# Minibinder variants against a Burkholderiales nucleotidyl transferase domain protein

The target is a polymerase nucleotidyl transferase domain-containing protein from Burkholderiales.

Target sequence: MHASLARRLPEIAALCKQYGVAHLELFGSATTPDFQPTTSDYDFLVELDAQAPGSRARRWTELADALESLLGRPVDLVNPRYIRNPYFLEAVNRSRTVVYDRQASQAAG

Starting binder: PREVEDPELGADALREVLELLGIDADLYEVDRFMQDGANFVFFFRAKESKEPYRLTAPIYALLQ

Computed backbone of the complex, before any changes:
Amino acid sequence: MHASLARRLPEIAALCKQYGVAHLELFGSATTPDFQPTTSDYDFLVELDAQAPGSRARRWTELADALESLLGRPVDLVNPRYIRNPYFLEAVNRSRTVVYDRQASQAAG
Amino acid sequence: PREVEDPELGADALREVLELLGIDADLYEVDRFMQDGANFVFFFRAKESKEPYRLTAPIYALLQ
């Protein structure tokens, strides 16, 4: 994980709690040596907490906007359940790295 | 604009908007779901006739 993202992890966790995220993972270029913090986009796999209040669509889009504001770069959110291309899925699975997990966060608290 | 590539999320959001308008959401299916700034943009169609529709609604119209 690039240091420019790692130093933001507490703020990312706060956003995940705010928008009811169950699980968040980083994938793609941000997990590679080719990542450029000023020009690269961030890619996240997102699983929303089904029990959290509020519209899932609103939470999803506002989470995306808040992460963009925090990181200063475009953000793409992906539900891993709906990845259909097997070559893309394989690449995602090789790079995916946990950033936030609600149960781990609650256990630590 | 940002494409939202989650079919269940798009269907849920369209249902919320159509129900606010008093429209039976079970009659329609989502083709594409996007965020454009502060608005959702839906491309959807009637299930029976396949007639296409487009709807723009503010994100804040949905439950926080």

All structures and outcomes here are computed predictions, not experimental measurements.

## 1. Binder Gln64

The variant with glutamate in place of Gln64 is likely to bind the target less avidly than the reference, which is the starting design. Gln64 ends the binder chain and rests against target Arg58. Glutamate might seem a natural partner for arginine, but the variant has no reliably modelled pose, so the cause of the loss is unclear. Gln64 stays.

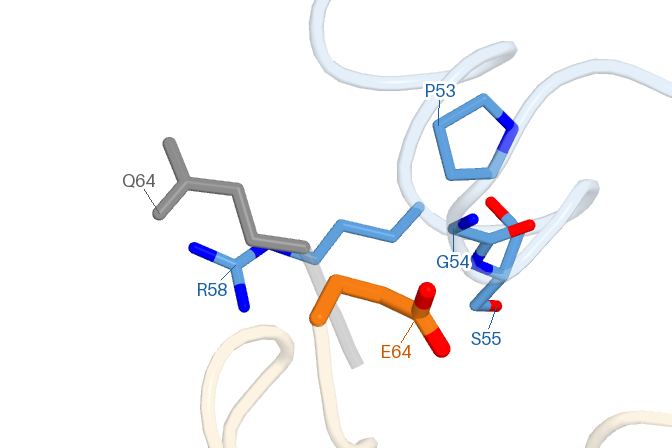
Glutamate (orange) in place of Gln64 (gray), with target Pro53, Gly54, Ser55 and Arg58 in blue. In every panel, a dashed line is a polar contact in that particular model; the text follows the consensus of the predictions, so the two can differ.

## 2. Binder Asp6

With tyrosine in place of Asp6, predicted target binding is diminished. This loop aspartate hydrogen-bonds to target Asn79 and lies against both that residue and target Tyr82. The variant cannot be placed with confidence; a large ring plausibly fits poorly where a short polar group makes the bond. The reference keeps Asp6.

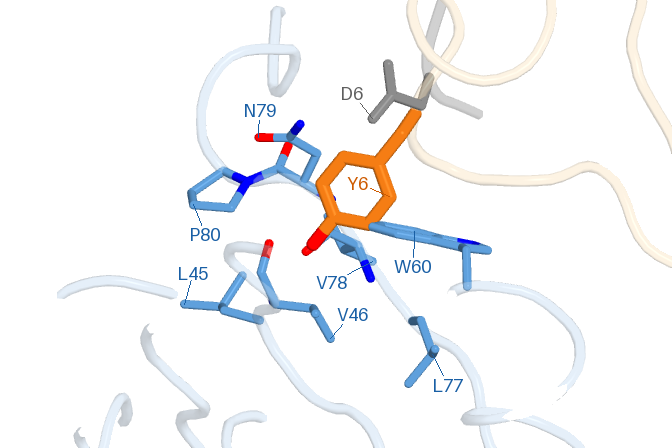
Tyrosine in place of Asp6, overlaid on the reference pose near target Trp60, Leu77, Val78 and Asn79.

## 3. Binder Glu16

Judged against the reference, threonine in place of Glu16 confers weaker predicted binding. From the binder's first helix, Glu16 reaches out to hydrogen-bond with target Ser55. Threonine may be too short to do the same, and its branched side chain is less suited to a helix, although the variant's pose is uncertain. The swap is dropped.

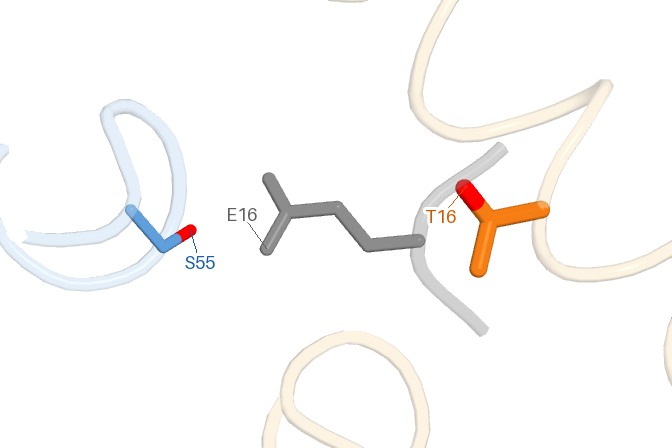
Threonine in place of Glu16, with target Ser55.

## 4. Binder Gln35

According to the structural model, arginine in place of Gln35 increases binding to the target. On the binder's first strand, glutamine lies against target Thr61 and hydrogen-bonds to target Asp65. Arginine keeps the packing and turns the bond into a salt bridge, which probably explains the gain.

Elsewhere, binder Ile59 gains contact with target Thr61, binder Arg2 loses its salt bridges to target Asp65 and Glu68, and binder Phe33 eases off target Ala57. This variant becomes the reference.

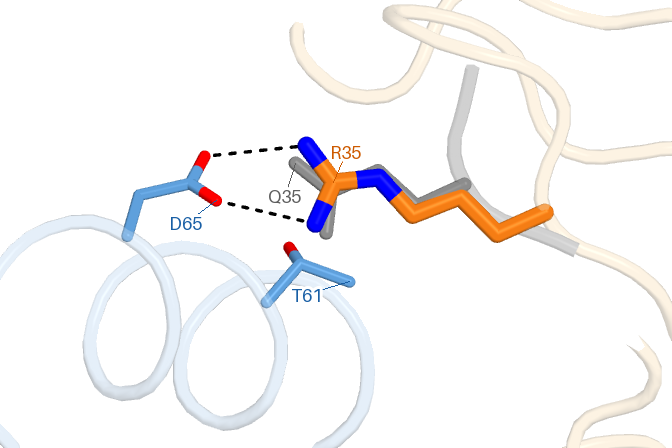
Arginine in place of Gln35, with target Thr61 and Asp65.

## 5. Binder Leu63

The swap is phenylalanine in place of Leu63, and the binder's expected hold on the target is looser. Leu63 sits in the binder's C-terminal loop, where its backbone hydrogen-bonds to the backbone of target Ser55. Phenylalanine loses that bond and only grazes target Ser55 and Arg58, suggesting that the ring displaces the loop. The reference is unchanged.

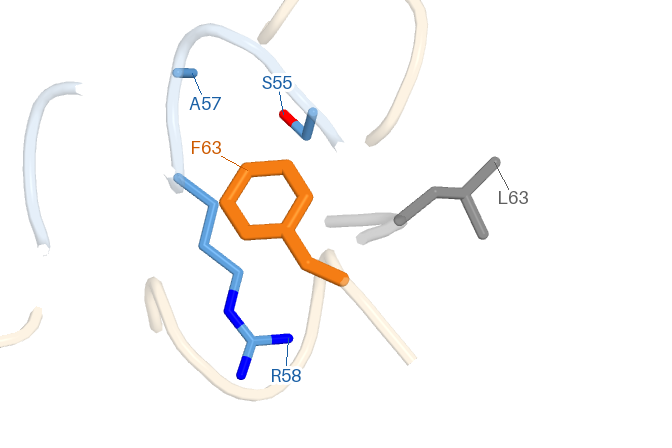
Phenylalanine in place of Leu63, with target Ser55, Ala57 and Arg58.

## 6. Binder Tyr60

Relative to the reference, the variant with alanine in place of Tyr60 is predicted to bind better. Both residues make a backbone hydrogen bond to target Arg58, so the ring is not needed for that contact. With alanine, binder Leu62 also settles against target Ser55, perhaps because the smaller side chain lets the loop sit closer. Ala60 is carried forward.

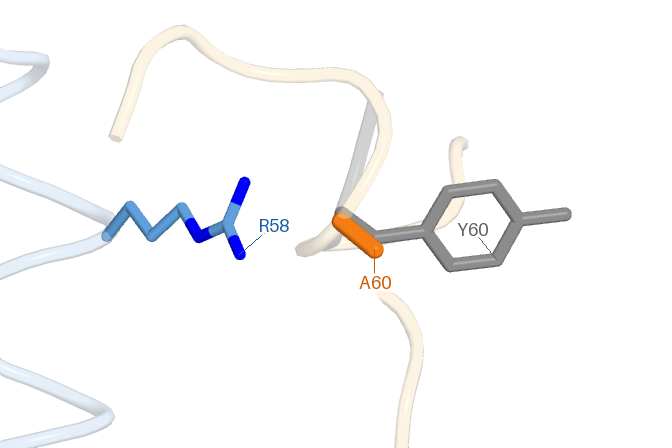
Alanine in place of binder Tyr60, with target Arg58.

## 7. Binder Leu62

The variant with aspartate in place of Leu62 is predicted to bind far less avidly than the reference. Leu62 nestles against target Ser55 and Arg58, and its backbone hydrogen-bonds to the arginine. No dependable pose emerges with aspartate. The site appears to need nonpolar bulk more than a charge complementary to the arginine, and Leu62 stays.

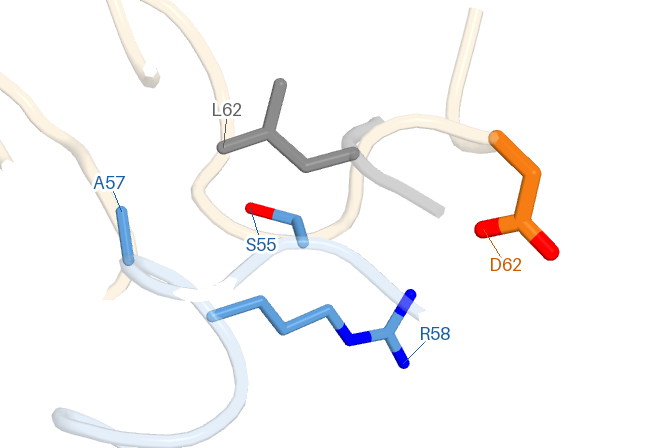
Aspartate in place of Leu62, overlaid on the reference pose with target Ser55, Ala57 and Arg58.

## 8. Binder Asp12 and Leu63

With glutamate in place of Asp12 and proline in place of Leu63, modelled target binding is enhanced. Glu12 keeps the salt bridge from the first helix to target Arg56. Pro63 keeps the backbone bond to target Ser55, though it gives up leucine's contact with target Gly54.

Proline may stiffen the loop in a useful shape, but this variant alone cannot separate the two swaps. Both enter the reference.

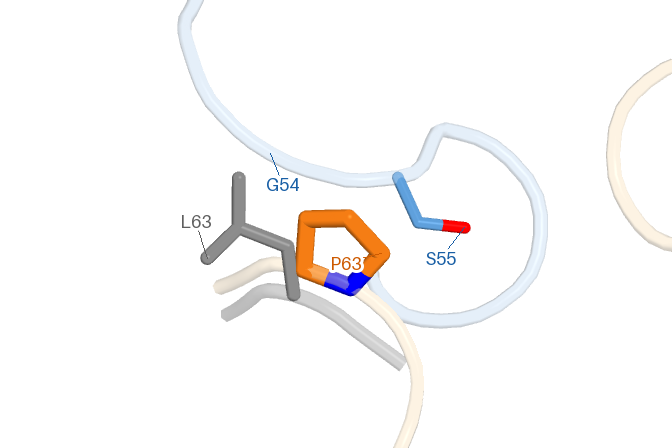
Proline in place of Leu63, with target Gly54 and Ser55.

## 9. Binder Glu12

Judged against the reference, aspartate in place of Glu12 confers essentially no change in predicted binding. Either acid pairs with target Arg56, and an added contact between binder Phe40 and target Thr61 makes no evident difference. Because this swap undoes half of variant 8 at little cost, Pro63 probably accounts for that gain. The reference retains Glu12.

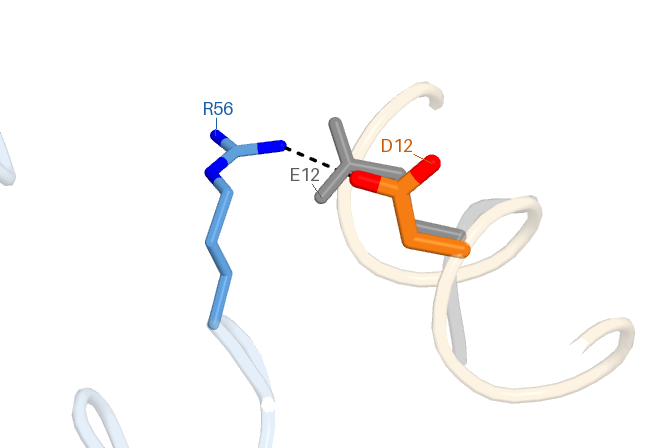
Aspartate in place of Glu12, with target Arg56.

## 10. Binder Phe33 and Phe40

According to the structural model, tyrosine in place of both Phe33 and Phe40 decreases binding. Binder position 33 only brushes target Ala57 with either ring. On the second strand, Tyr40 still lies against that alanine and adds hydrogen bonds to its backbone and to target Thr61.

These contacts do not explain the loss. Taking a hydroxyl out of water can cost more than its new bonds repay, but either swap could be responsible. Both phenylalanines stay.

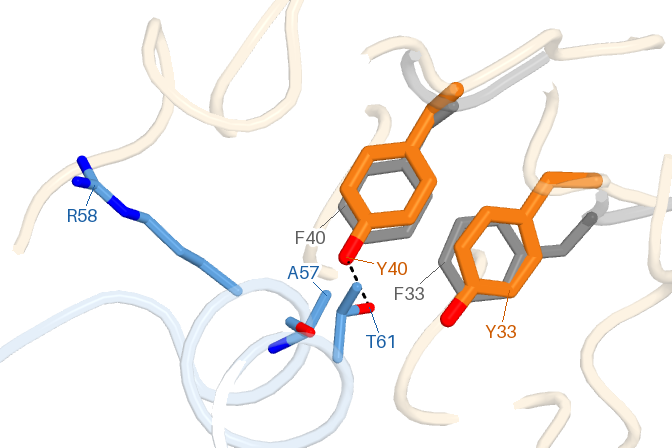
Tyrosines in place of Phe33 and Phe40, with target Ala57, Arg58 and Thr61.

## 11. Binder Glu8 and Leu9

The swaps are valine in place of Glu8 and aspartate in place of Leu9, and the predicted hold on the target is much looser. In the reference's first helix, Glu8 forms a salt bridge with target Arg56 and both touches and hydrogen-bonds to target Tyr82. Leu9 fits against target Arg56, Ala57 and Trp60.

The variant has no trustworthy pose. Losing the polar bonds and putting a charge on a largely nonpolar patch could each contribute. Neither swap is kept.

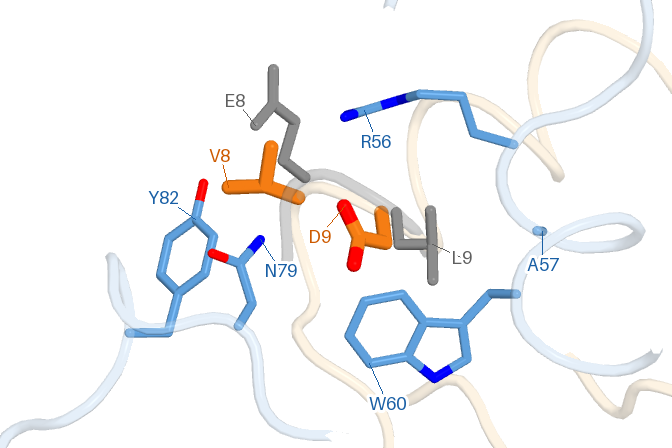
Valine in place of Glu8 and aspartate in place of Leu9, overlaid on the reference pose with target Arg56, Ala57, Trp60 and Tyr82.

## 12. Binder Asp6

Relative to the reference, the variant with valine in place of Asp6 is expected to bind far worse. Valine is close to aspartate in size, but its side chain cannot hydrogen-bond to target Asn79. Although the pose is uncertain, this result and that of tyrosine suggest that the spot beside target Asn79 and Tyr82 needs a group both small and polar. Asp6 stays.

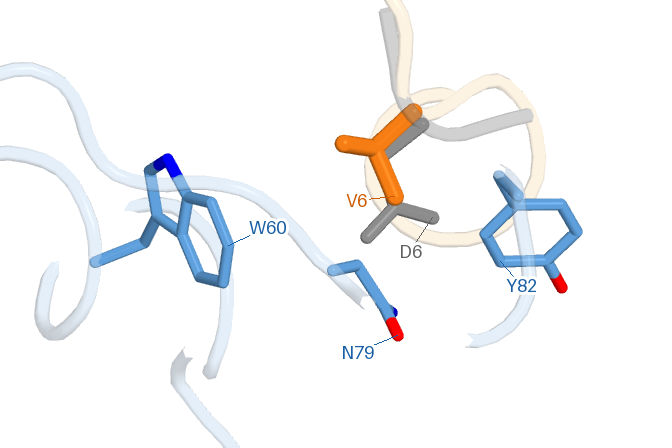
Valine in place of Asp6, overlaid on the reference pose with target Trp60, Asn79 and Tyr82.

## 13. Binder Phe43

The variant with valine in place of Phe43 is predicted to bind about as well as the reference. Neither residue makes a lasting contact with the target from this position on the second strand, which probably explains why the smaller side chain is tolerated. The reference keeps Phe43.

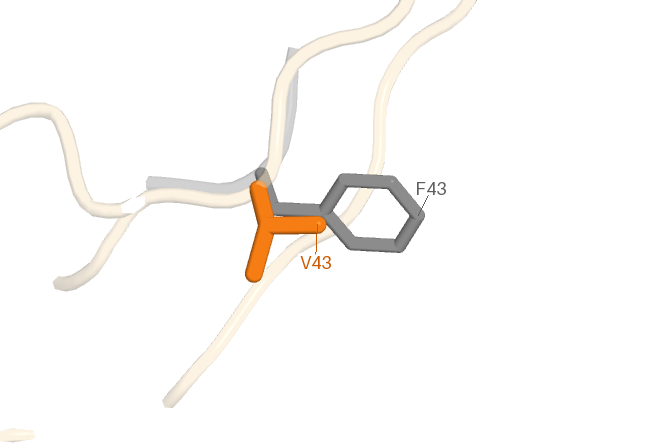
Valine in place of Phe43, with no target residue near enough to be drawn.

## 14. Binder Pro7

With valine in place of Pro7, computed target binding is diminished. Pro7 begins the first helix and leans on target Tyr82. Valine preserves that contact, but neighbouring binder Glu8 loses its hydrogen bond to the same tyrosine. Proline's rigid ring may therefore help to aim its neighbour. The swap is set aside.

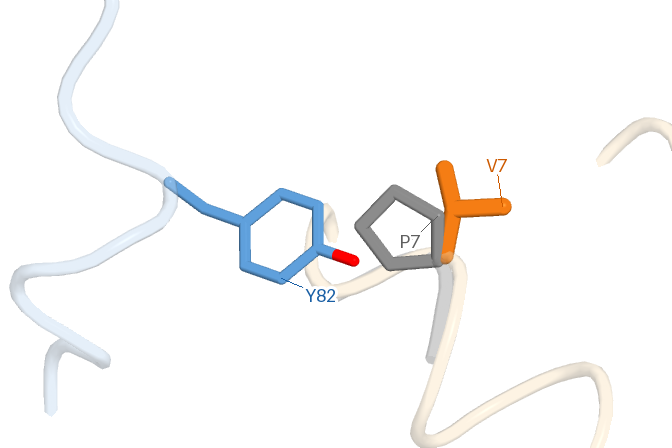
Valine in place of Pro7, with target Tyr82.

## 15. Binder Phe33 and Ala60

Judged against the reference, isoleucine in place of Phe33 together with aspartate in place of Ala60 confers diminished predicted binding. Ile33 loses the ring's light touch on target Ala57. Asp60 keeps the backbone hydrogen bond to target Arg58 but forms no salt bridge with it. These small differences do not show which swap is responsible, and neither is retained.

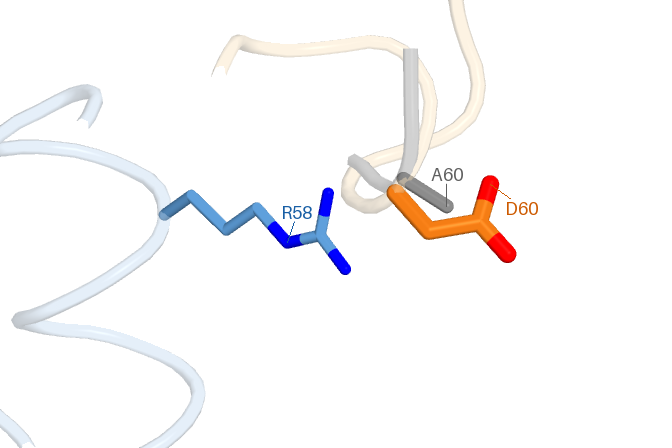
Aspartate in place of binder Ala60, with target Arg58.

## 16. Binder Phe33 and Ile59

According to the structural model, leucine in place of Phe33 combined with alanine in place of Ile59 decreases binding. Leu33 makes no consistent target contact, while Ala59 still meets target Arg58 and Thr61 with a smaller side chain.

Farther away, binder Leu9 loses its packing on target Arg56, and binder Arg35 its salt bridge to target Asp65. New contacts, from binder Arg2 to target Asp41 and Asp76 and from binder Val4 to target Trp60, apparently do not compensate. The binder may have shifted through either swap, and both are dropped.

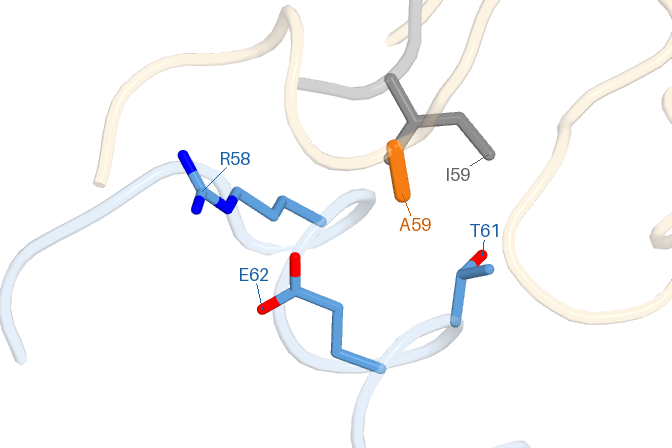
Alanine in place of Ile59, with target Arg58, Thr61 and Glu62.

## 17. Binder Val4

The swap is isoleucine in place of Val4, and the binder's modelled hold on the target is tighter. In the reference, this loop valine has no persistent target contact. The longer isoleucine just reaches target Trp60 and Thr61, while binder Phe33 closes onto target Ala57 and binder Phe40 onto target Thr61. The gain may owe more to the seating of these rings than to isoleucine's own faint contacts. Ile4 joins the reference.

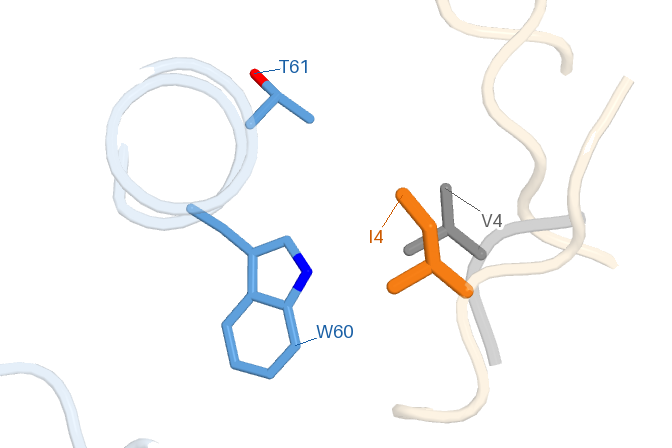
Isoleucine in place of Val4, with target Trp60 and Thr61.

## 18. Binder Asp6 and Ala13

Relative to the reference, the variant with leucine in place of Asp6 and tyrosine in place of Ala13 is predicted to bind far worse. Leucine cannot supply aspartate's hydrogen bond to target Asn79, and tyrosine may crowd the place where Ala13 skims target Ala57. The result fits the other Asp6 swaps, but the pose is unreliable and the two effects cannot be separated. The reference stands.

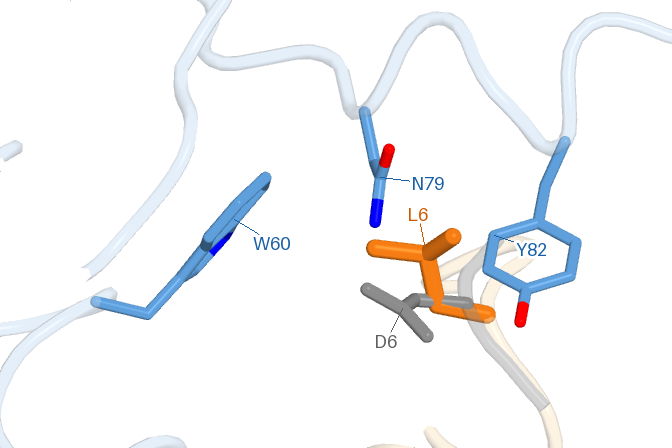
Leucine in place of Asp6, overlaid on the reference pose with target Trp60, Asn79 and Tyr82.

## 19. Binder Pro7 and Leu9

The variant with valine in place of Pro7 and aspartate in place of Leu9 is expected to bind much less avidly than the reference. Val7 loses touch with target Tyr82, and Asp9 trades leucine's packing on target Arg56, Ala57 and Trp60 for a salt bridge to the arginine. Binder Phe40 and Ile59 leave target Thr61, and binder Asp6 no longer lies against target Asn79, although binder Glu12, Phe40 and Pro63 pick up other contacts.

Val7 alone costs less in variant 14, so the loss of Leu9's nonpolar packing probably adds to the damage. Neither swap is kept.

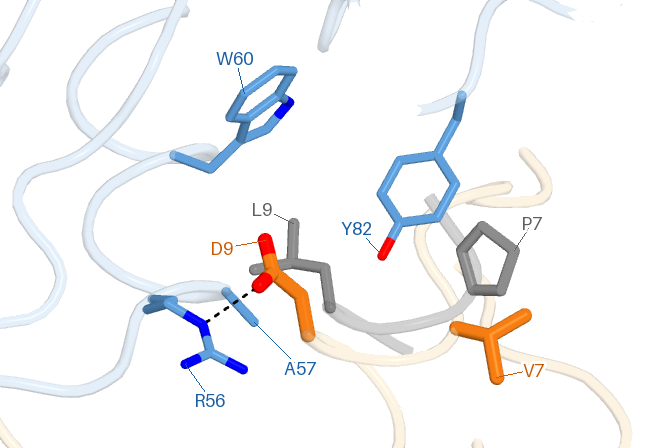
Valine in place of Pro7 and aspartate in place of Leu9, with target Arg56, Ala57, Trp60 and Tyr82.

## The best design

Variant 17 ranks highest and is predicted to bind far better than the start, with a confidently modelled interface. It carries Ile4, Glu12, Arg35, Ala60 and Pro63.

Final binder: PREIEDPELGAEALREVLELLGIDADLYEVDRFMRDGANFVFFFRAKESKEPYRLTAPIAALPQ

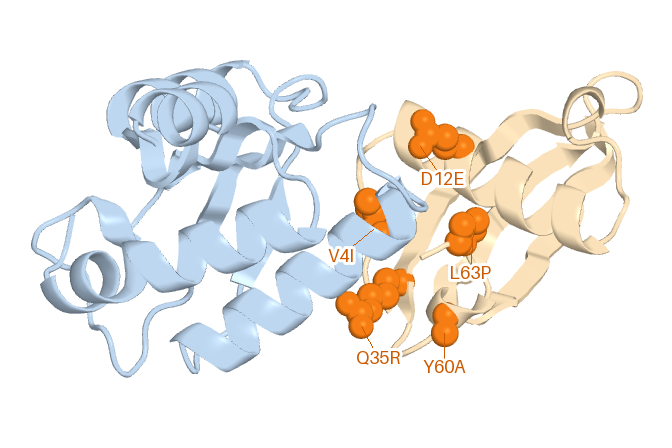
The final complex, with the target pale blue, the binder pale orange and the side chains that differ from the start as orange spheres.

## What this target wants from a binder

The predictions favor nonpolar packing along the target helix that begins at Arg56. Binder Leu9 covers target Arg56, Ala57 and Trp60, binder Phe33 and Phe40 meet target Ala57, and binder Ile59 and Leu62 lie against target Arg58. Isoleucine at binder position 4 appears to help seat this surface.

Around it, they favor specific polar partners on the binder: aspartate at 6 for target Asn79, either acid at 12 for target Arg56, glutamate at 16 for target Ser55 and arginine at 35 for target Asp65. Binder Pro7 and Glu8 together engage target Tyr82. Where the binder's C-terminal loop bonds through its backbone, compact residues do best, with alanine at 60 and proline at 63.

The predictions argue most strongly against nonpolar replacements for binder Asp6 and against aspartate at binder position 62 or 9, the latter tested only in paired swaps. They also disfavor valine at 7, threonine at 16, phenylalanine at 63, glutamate at 64 and tyrosines at 33 and 40 together. A nearby target arginine is not reason enough to trade packing for a negative charge.